Side-chain replacements in a minibinder against a Ptychodera flava Fc receptor-like protein

The target is the low affinity immunoglobulin epsilon Fc receptor-like protein of Ptychodera flava, or possibly one domain of it. Its sequence is: MKIVIILLSCALYSTANGAYLPATCQTGWIKFKESCYYGYVYPMYTYREAEEVCTGMHSTLVIINDAEENLFLKAYTRNQYHIWIGLNDIKVEGKFVWADGSPLKYRNWNVGQPDNGSNREDCAHLVFTAQGRWNDWPCSHRAGFVCEQKPRWQKNTL

The binder has 73 residues and starts as: QPRSSDEEAREVRRLLRELIAVLKDENPAMARVLARFEGSDPENIRQMIIALVDLSDNPEARRMLAEYLREQQ

The site combines a target strand carrying Ile30, Lys31 and Phe32 with a helix presenting Glu68, Leu71, Phe72, Lys74, Ala75 and Tyr76, bordered by loop residues such as Lys33, Arg78 and Asn79. The binder lays its second and third helices across this hydrophobic patch and its polar rim. All structures and binding outcomes here are computed predictions, not measurements.

Should Met48→Phe be adopted in the binder's third helix, the target is predicted to be held far more weakly. Methionine rests against target Phe72, whereas the phenylalanine variant has no reliable bound pose. A rigid ring may be unable to fit where the flexible chain does.

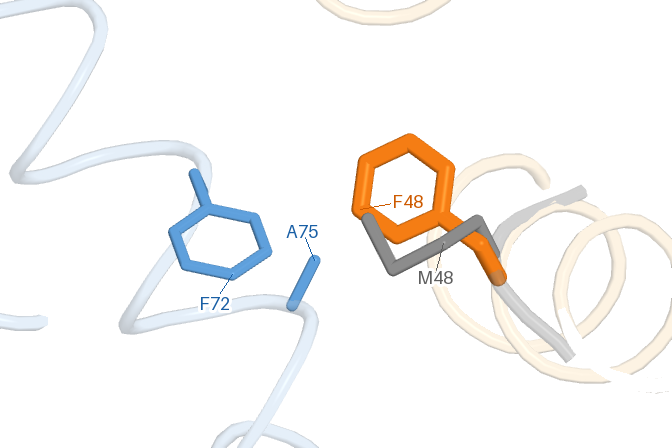
Met48→Phe is laid onto the earlier design's pose near target Phe72 and Ala75, with the old side chain gray, the new one orange and target residues blue. Dashes in these pictures mark polar contacts in a single prediction; only those that persist from model to model count as bonds in the text.

For Phe37→Met, in the second helix, predicted affinity is sharply down. The ring touches target Ile30, Phe32 and Phe72, and with methionine the binder can no longer be placed confidently. Being hydrophobic is evidently not enough here, so shape probably matters.

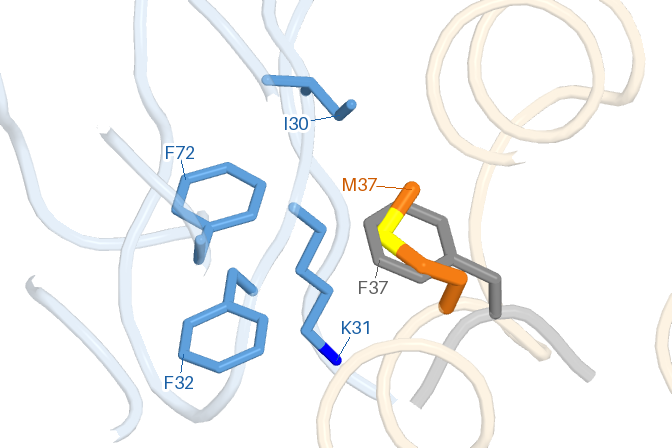
Phe37→Met is shown with target Ile30, Lys31, Phe32 and Phe72.

Arg32→Leu, when placed in the starting design, shifts predicted binding very unfavorably. This second-helix arginine lies against target Glu68 and forms a salt bridge with it. Leucine cannot pair with the carboxylate, which may be why no dependable complex emerges.

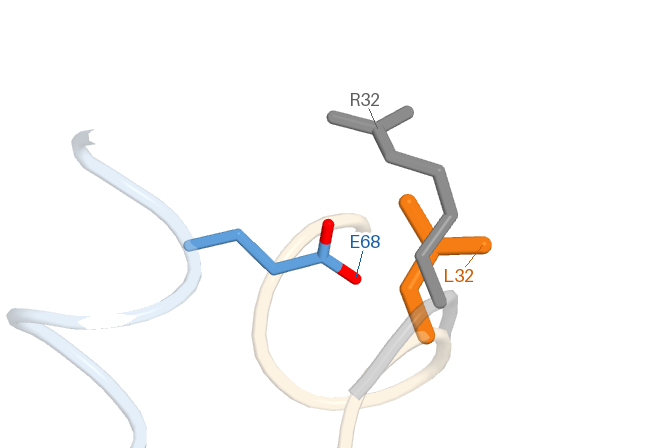
Arg32→Leu is shown beside target Glu68.

Should Ser40→Asn be adopted, the target is expected to be held more tightly, and this variant becomes the current lead. Serine, in a binder loop, has no lasting contact, while asparagine hydrogen-bonds to the backbone of target Lys31. Binder Met48 also gains contact with target Ala75 and Tyr76. The longer amide seems to tether the loop to the strand.

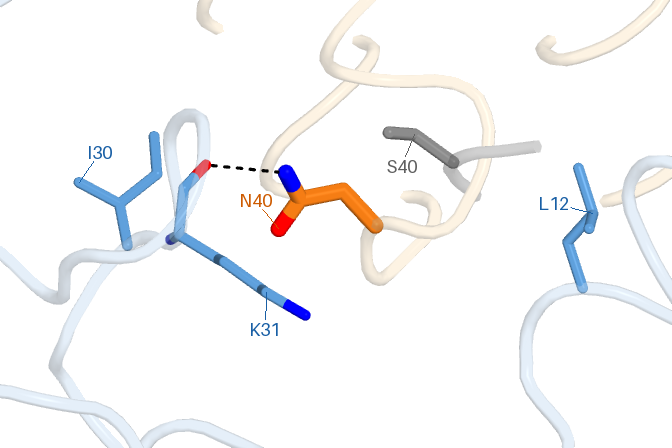
Ser40→Asn is shown with target Leu12, Ile30 and Lys31.

With Asn40→Asp, predicted affinity falls far below that of the current lead. Aspartate only grazes target Lys31, the backbone hydrogen bond is gone, and binder Met48 leaves target Tyr76. The two side chains are nearly the same size, so the likely cause is the exchange of a hydrogen-bond donor for a negative charge.

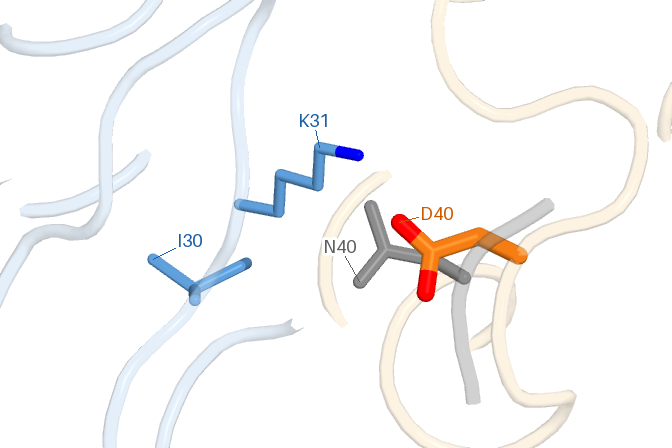
Asn40→Asp is shown near target Ile30 and Lys31.

Asn44→Phe, placed in the current lead, changes modelled binding much for the worse. The asparagine, in the third helix, sits against target Ile30, and the variant finds no convincing pose. A ring might seem a good partner for isoleucine, but there may be too little room.

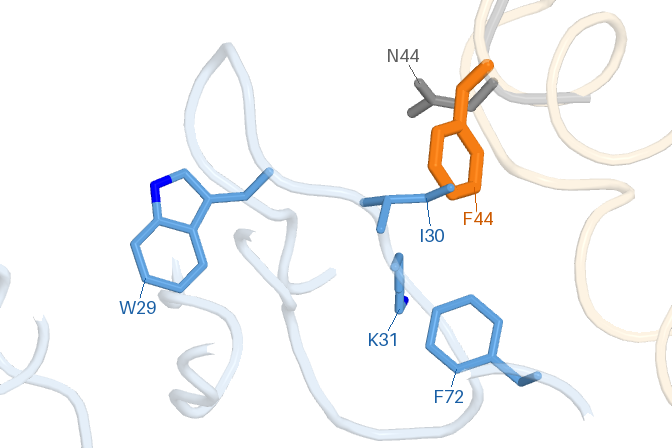
Asn44→Phe is laid onto the earlier design's pose among target Trp29, Ile30, Lys31 and Phe72.

If Leu52→Ala is adopted, the predicted hold on the target weakens. Leucine reaches from the third helix to target Leu71 and Ala75, while alanine keeps no stable contact. The surrounding contacts rearrange, with binder Met30 meeting target Leu71, for example, but apparently do not make up for the missing bulk.

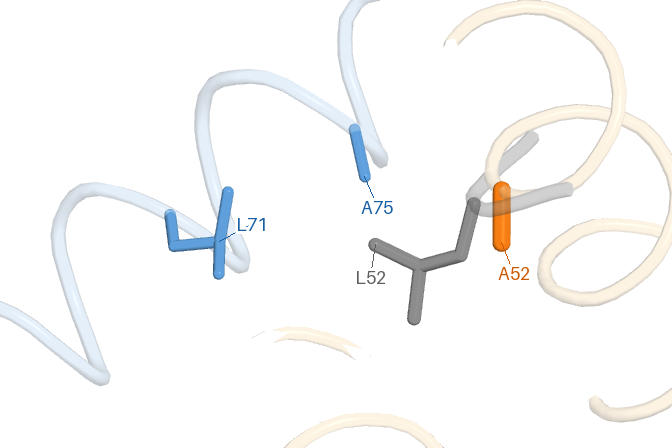
Leu52→Ala is shown facing target Leu71 and Ala75.

For Leu55→Gln, computed affinity is steeply down. Further along the third helix, leucine lies across target Lys74, Ala75 and Asn79. Glutamine trades that packing for a hydrogen bond to Lys74, probably a poor bargain because water already satisfies an exposed lysine well.

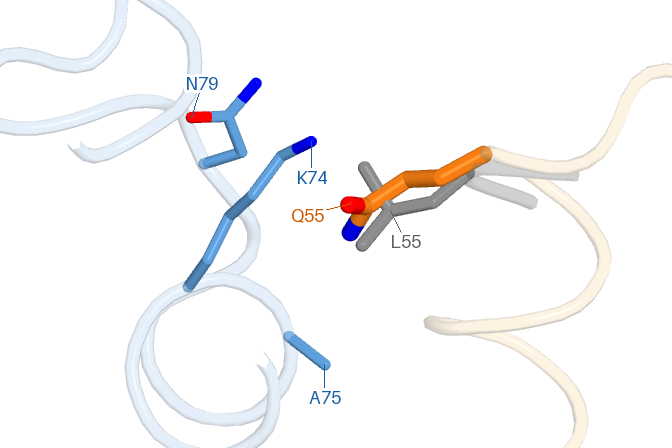
Leu55→Gln is shown with target Lys74, Ala75 and Asn79.

Arg14→Glu, introduced into the current lead, shifts predicted binding unfavorably. Neither side chain at this first-helix position keeps in touch with the target, so the contacts do not explain the result.

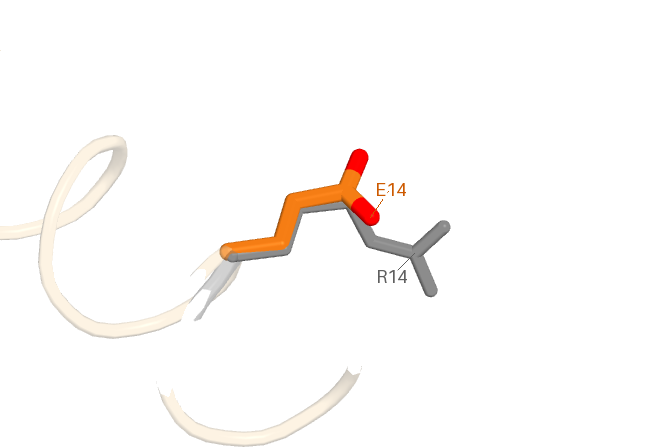
Arg14→Glu is shown with no target residue close enough to draw.

Should Val33→Asp be adopted, the target is predicted to be held much more loosely. This second-helix valine nestles among target Phe32, Leu71 and Phe72, and the aspartate variant cannot be positioned reliably. Stripping water from a carboxylate to bury it among nonpolar groups is costly, which is the likely explanation.

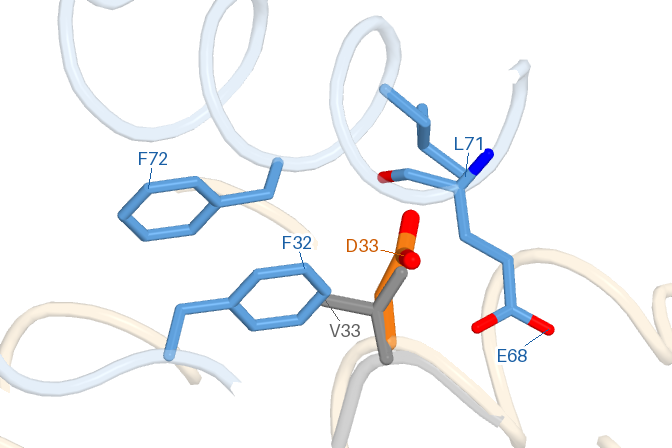
Val33→Asp is laid onto the earlier design's pose with target Phe32, Glu68, Leu71 and Phe72.

With Leu55→Ser, predicted affinity drops a long way. Leucine's contacts with target Lys74, Ala75 and Asn79 give way to an uncertain pose. Since small serine and long glutamine both fare badly, the loss of nonpolar surface looks like the shared problem.

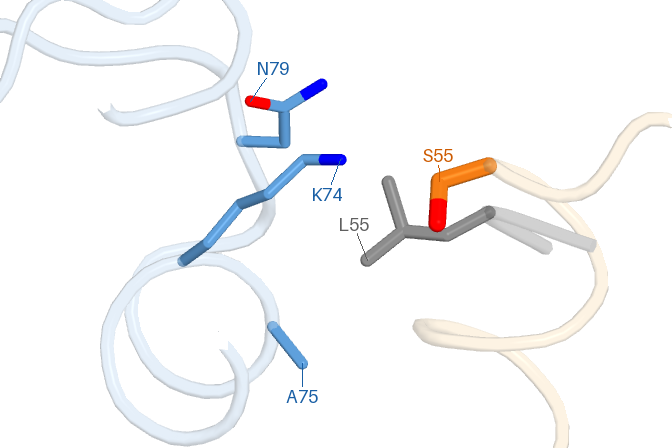
Leu55→Ser is shown beside target Lys74, Ala75 and Asn79.

Arg36→His, when placed in the current lead, shifts predicted binding favorably and is carried forward with Asn40. In the second helix, arginine leans on target Phe32 and Lys33 and forms a salt bridge with Glu68, but it also brings its positive charge close to Lys33. Histidine keeps the packing without either charge interaction, while binder Met48 gains target Ile30 and loses Ala75. Relief of the repulsion by a mostly neutral ring plausibly outweighs the lost bridge.

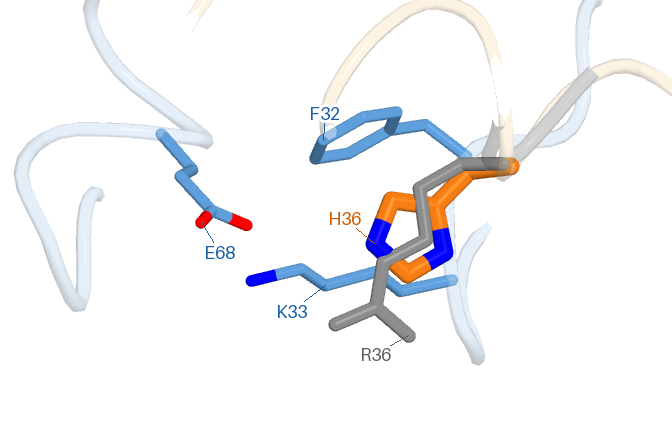
Arg36→His is shown with target Phe32, Lys33 and Glu68.

Were Met48→Trp adopted, the modelled hold on the target would be far weaker. Methionine now touches target Ile30, Phe72 and Tyr76. Tryptophan retains these and adds Ala75, so the contacts alone do not account for the loss. As with phenylalanine, I suspect that a bulky ring disturbs the seating of the helix.

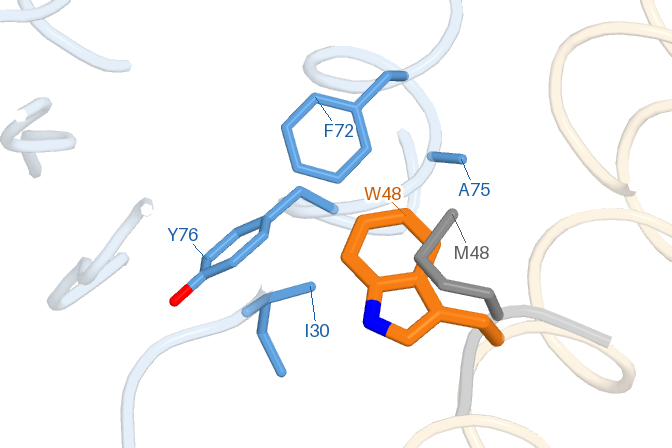
Met48→Trp is shown among target Ile30, Phe72, Ala75 and Tyr76.

For Phe37→Leu, predicted affinity is up, and the replacement joins the current lead. Leucine keeps target Phe72 but gives up Ile30 and Phe32. Meanwhile binder Gln47 gains a hydrogen bond to target Arg78, and binder Met48 regains target Ala75. Perhaps a compact, branched side chain lets the third helix settle better while giving firmer support than the flexible methionine tried earlier, although that comparison is between different backgrounds.

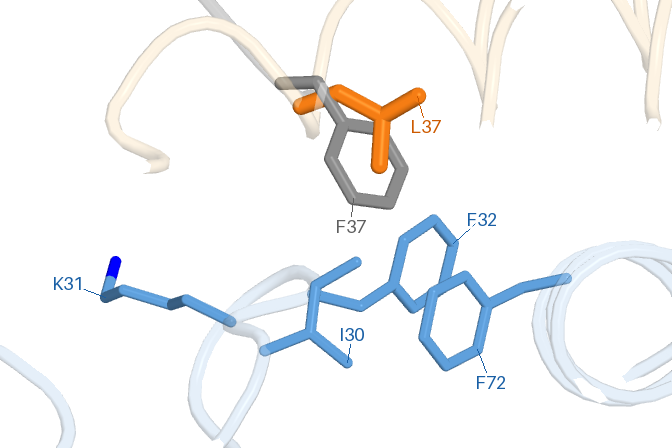
Phe37→Leu is shown with target Ile30, Lys31, Phe32 and Phe72.

Asn40→Tyr, set into the current lead, moves computed binding in the unfavorable direction. Tyrosine still hydrogen-bonds to the backbone of target Lys31, and it packs against Ile30 and Phe72. However, binder Leu37 and Asn44 lose target Phe72 and Ile30 respectively, and the bond from binder Gln47 to target Arg78 disappears. The ring appears to win its contacts at its neighbours' expense.

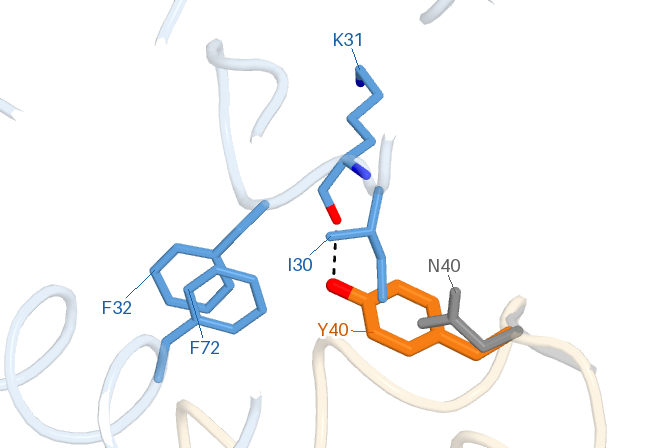
Asn40→Tyr is shown with the old binder laid onto the new pose, near target Ile30, Lys31, Phe32 and Phe72.

Should Asn40→Glu be adopted, the target is expected to be held far less tightly. Glutamate lies against target Ile30 without bonding to the Lys31 backbone, and binder Leu37 loses target Phe72. Together with aspartate, this suggests that the position needs a side chain able to donate a hydrogen bond.

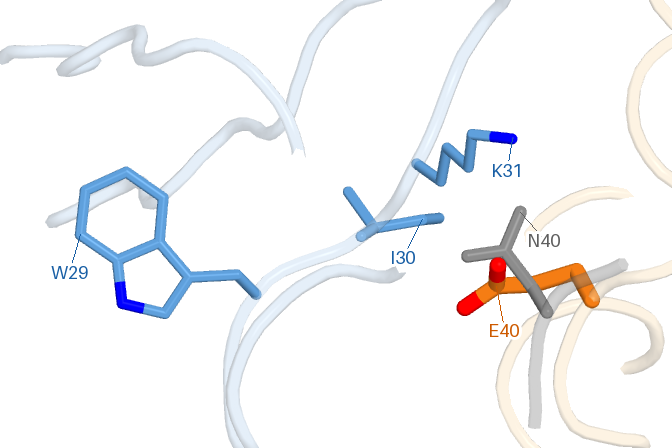
Asn40→Glu is shown near target Trp29, Ile30 and Lys31.

With Leu52→Phe, predicted affinity is essentially flat, and leucine stays. Both side chains contact target Leu71 and Ala75. Given the loss with alanine, this position seems to need enough hydrophobic reach to meet the target helix, with no reward for more.

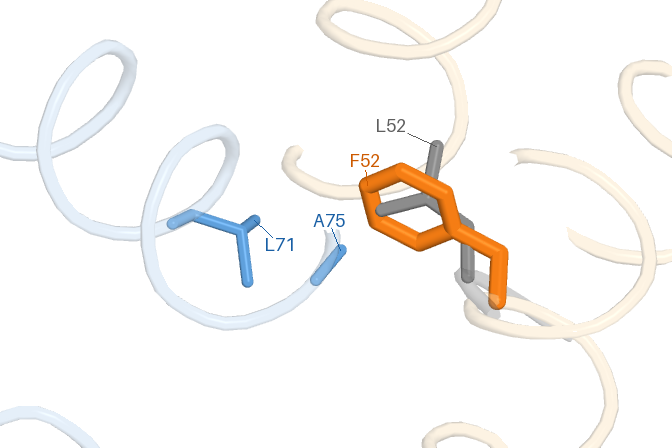
Leu52→Phe is shown facing target Leu71 and Ala75.

Leu55→Asn, placed in the current lead, shifts modelled binding unfavorably. Leucine here rests on target Lys74 and Ala75, whereas asparagine hydrogen-bonds to Lys74 and Asn79. Once again, polar bonds at the rim do not seem to repay the lost packing.

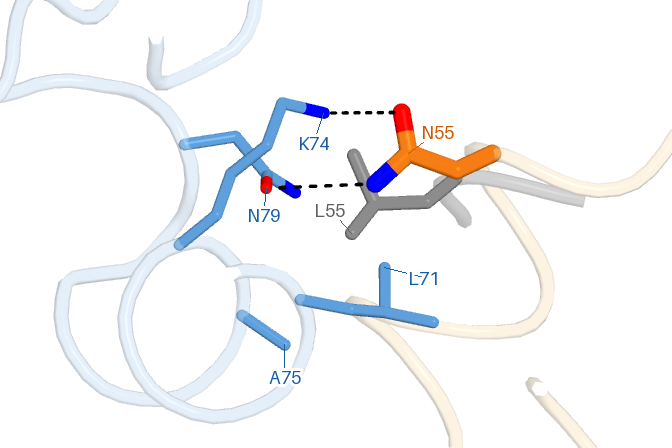
Leu55→Asn is shown with target Leu71, Lys74, Ala75 and Asn79.

If Met48→Tyr is adopted, the predicted grip on the target is far weaker. Tyrosine keeps methionine's contacts with target Ile30, Phe72 and Ala75 and hydrogen-bonds to the Phe72 backbone, but loses Tyr76. Binder Val33, Gln47 and Leu52 also part from target Glu68, Arg78 and Leu71 respectively. Every aromatic tried here fares badly, which points to a space better suited to a slim, flexible chain.

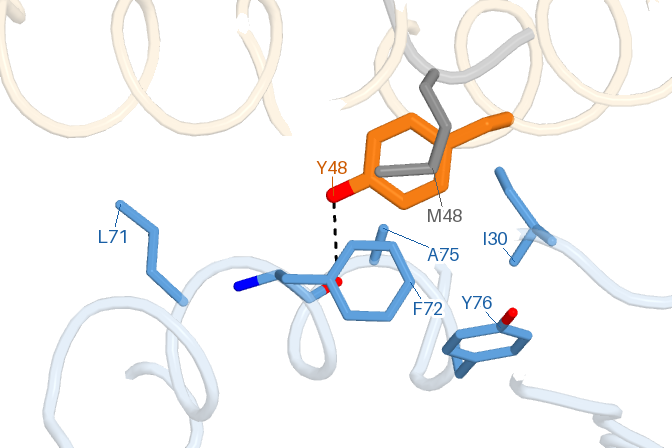
Met48→Tyr is shown among target Ile30, Leu71, Phe72, Ala75 and Tyr76.

The best design overall carries Ser40→Asn, Arg36→His and Phe37→Leu, and is predicted to bind far better than the start, with a confidently modelled interface. Its sequence is: QPRSSDEEAREVRRLLRELIAVLKDENPAMARVLAHLEGNDPENIRQMIIALVDLSDNPEARRMLAEYLREQQ

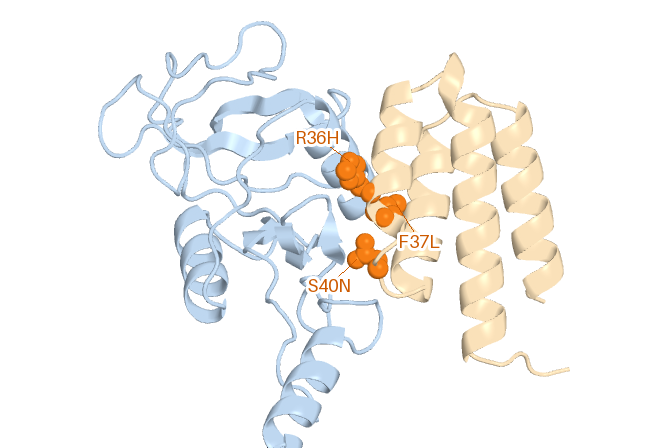
The final complex is shown with the target pale blue, the binder pale orange and the side chains that differ from the start as orange spheres.

The predictions favor a binder that covers this target's hydrophobic patch with nonpolar side chains of moderate size. That means Val33 against target Phe32, Leu71 and Phe72, leucine in preference to phenylalanine or methionine at binder position 37, and a flexible Met48 spanning target Ile30, Phe72, Ala75 and Tyr76. Along the target helix, they favor leucine or phenylalanine at binder position 52 and leucine at 55.

Around that core, they favor Arg32 paired with target Glu68, a mostly neutral His36 beside target Lys33, and a compact donor, Asn40, at the backbone of target Lys31. The bond from Gln47 to target Arg78 may help, though no variant tests it alone. On the binder, the predictions argue against aromatic rings at 40, 44 and 48, acids at 14, 33 and 40, alanine at 52 and polar side chains at 55, even where such a replacement brings a new contact or hydrogen bond.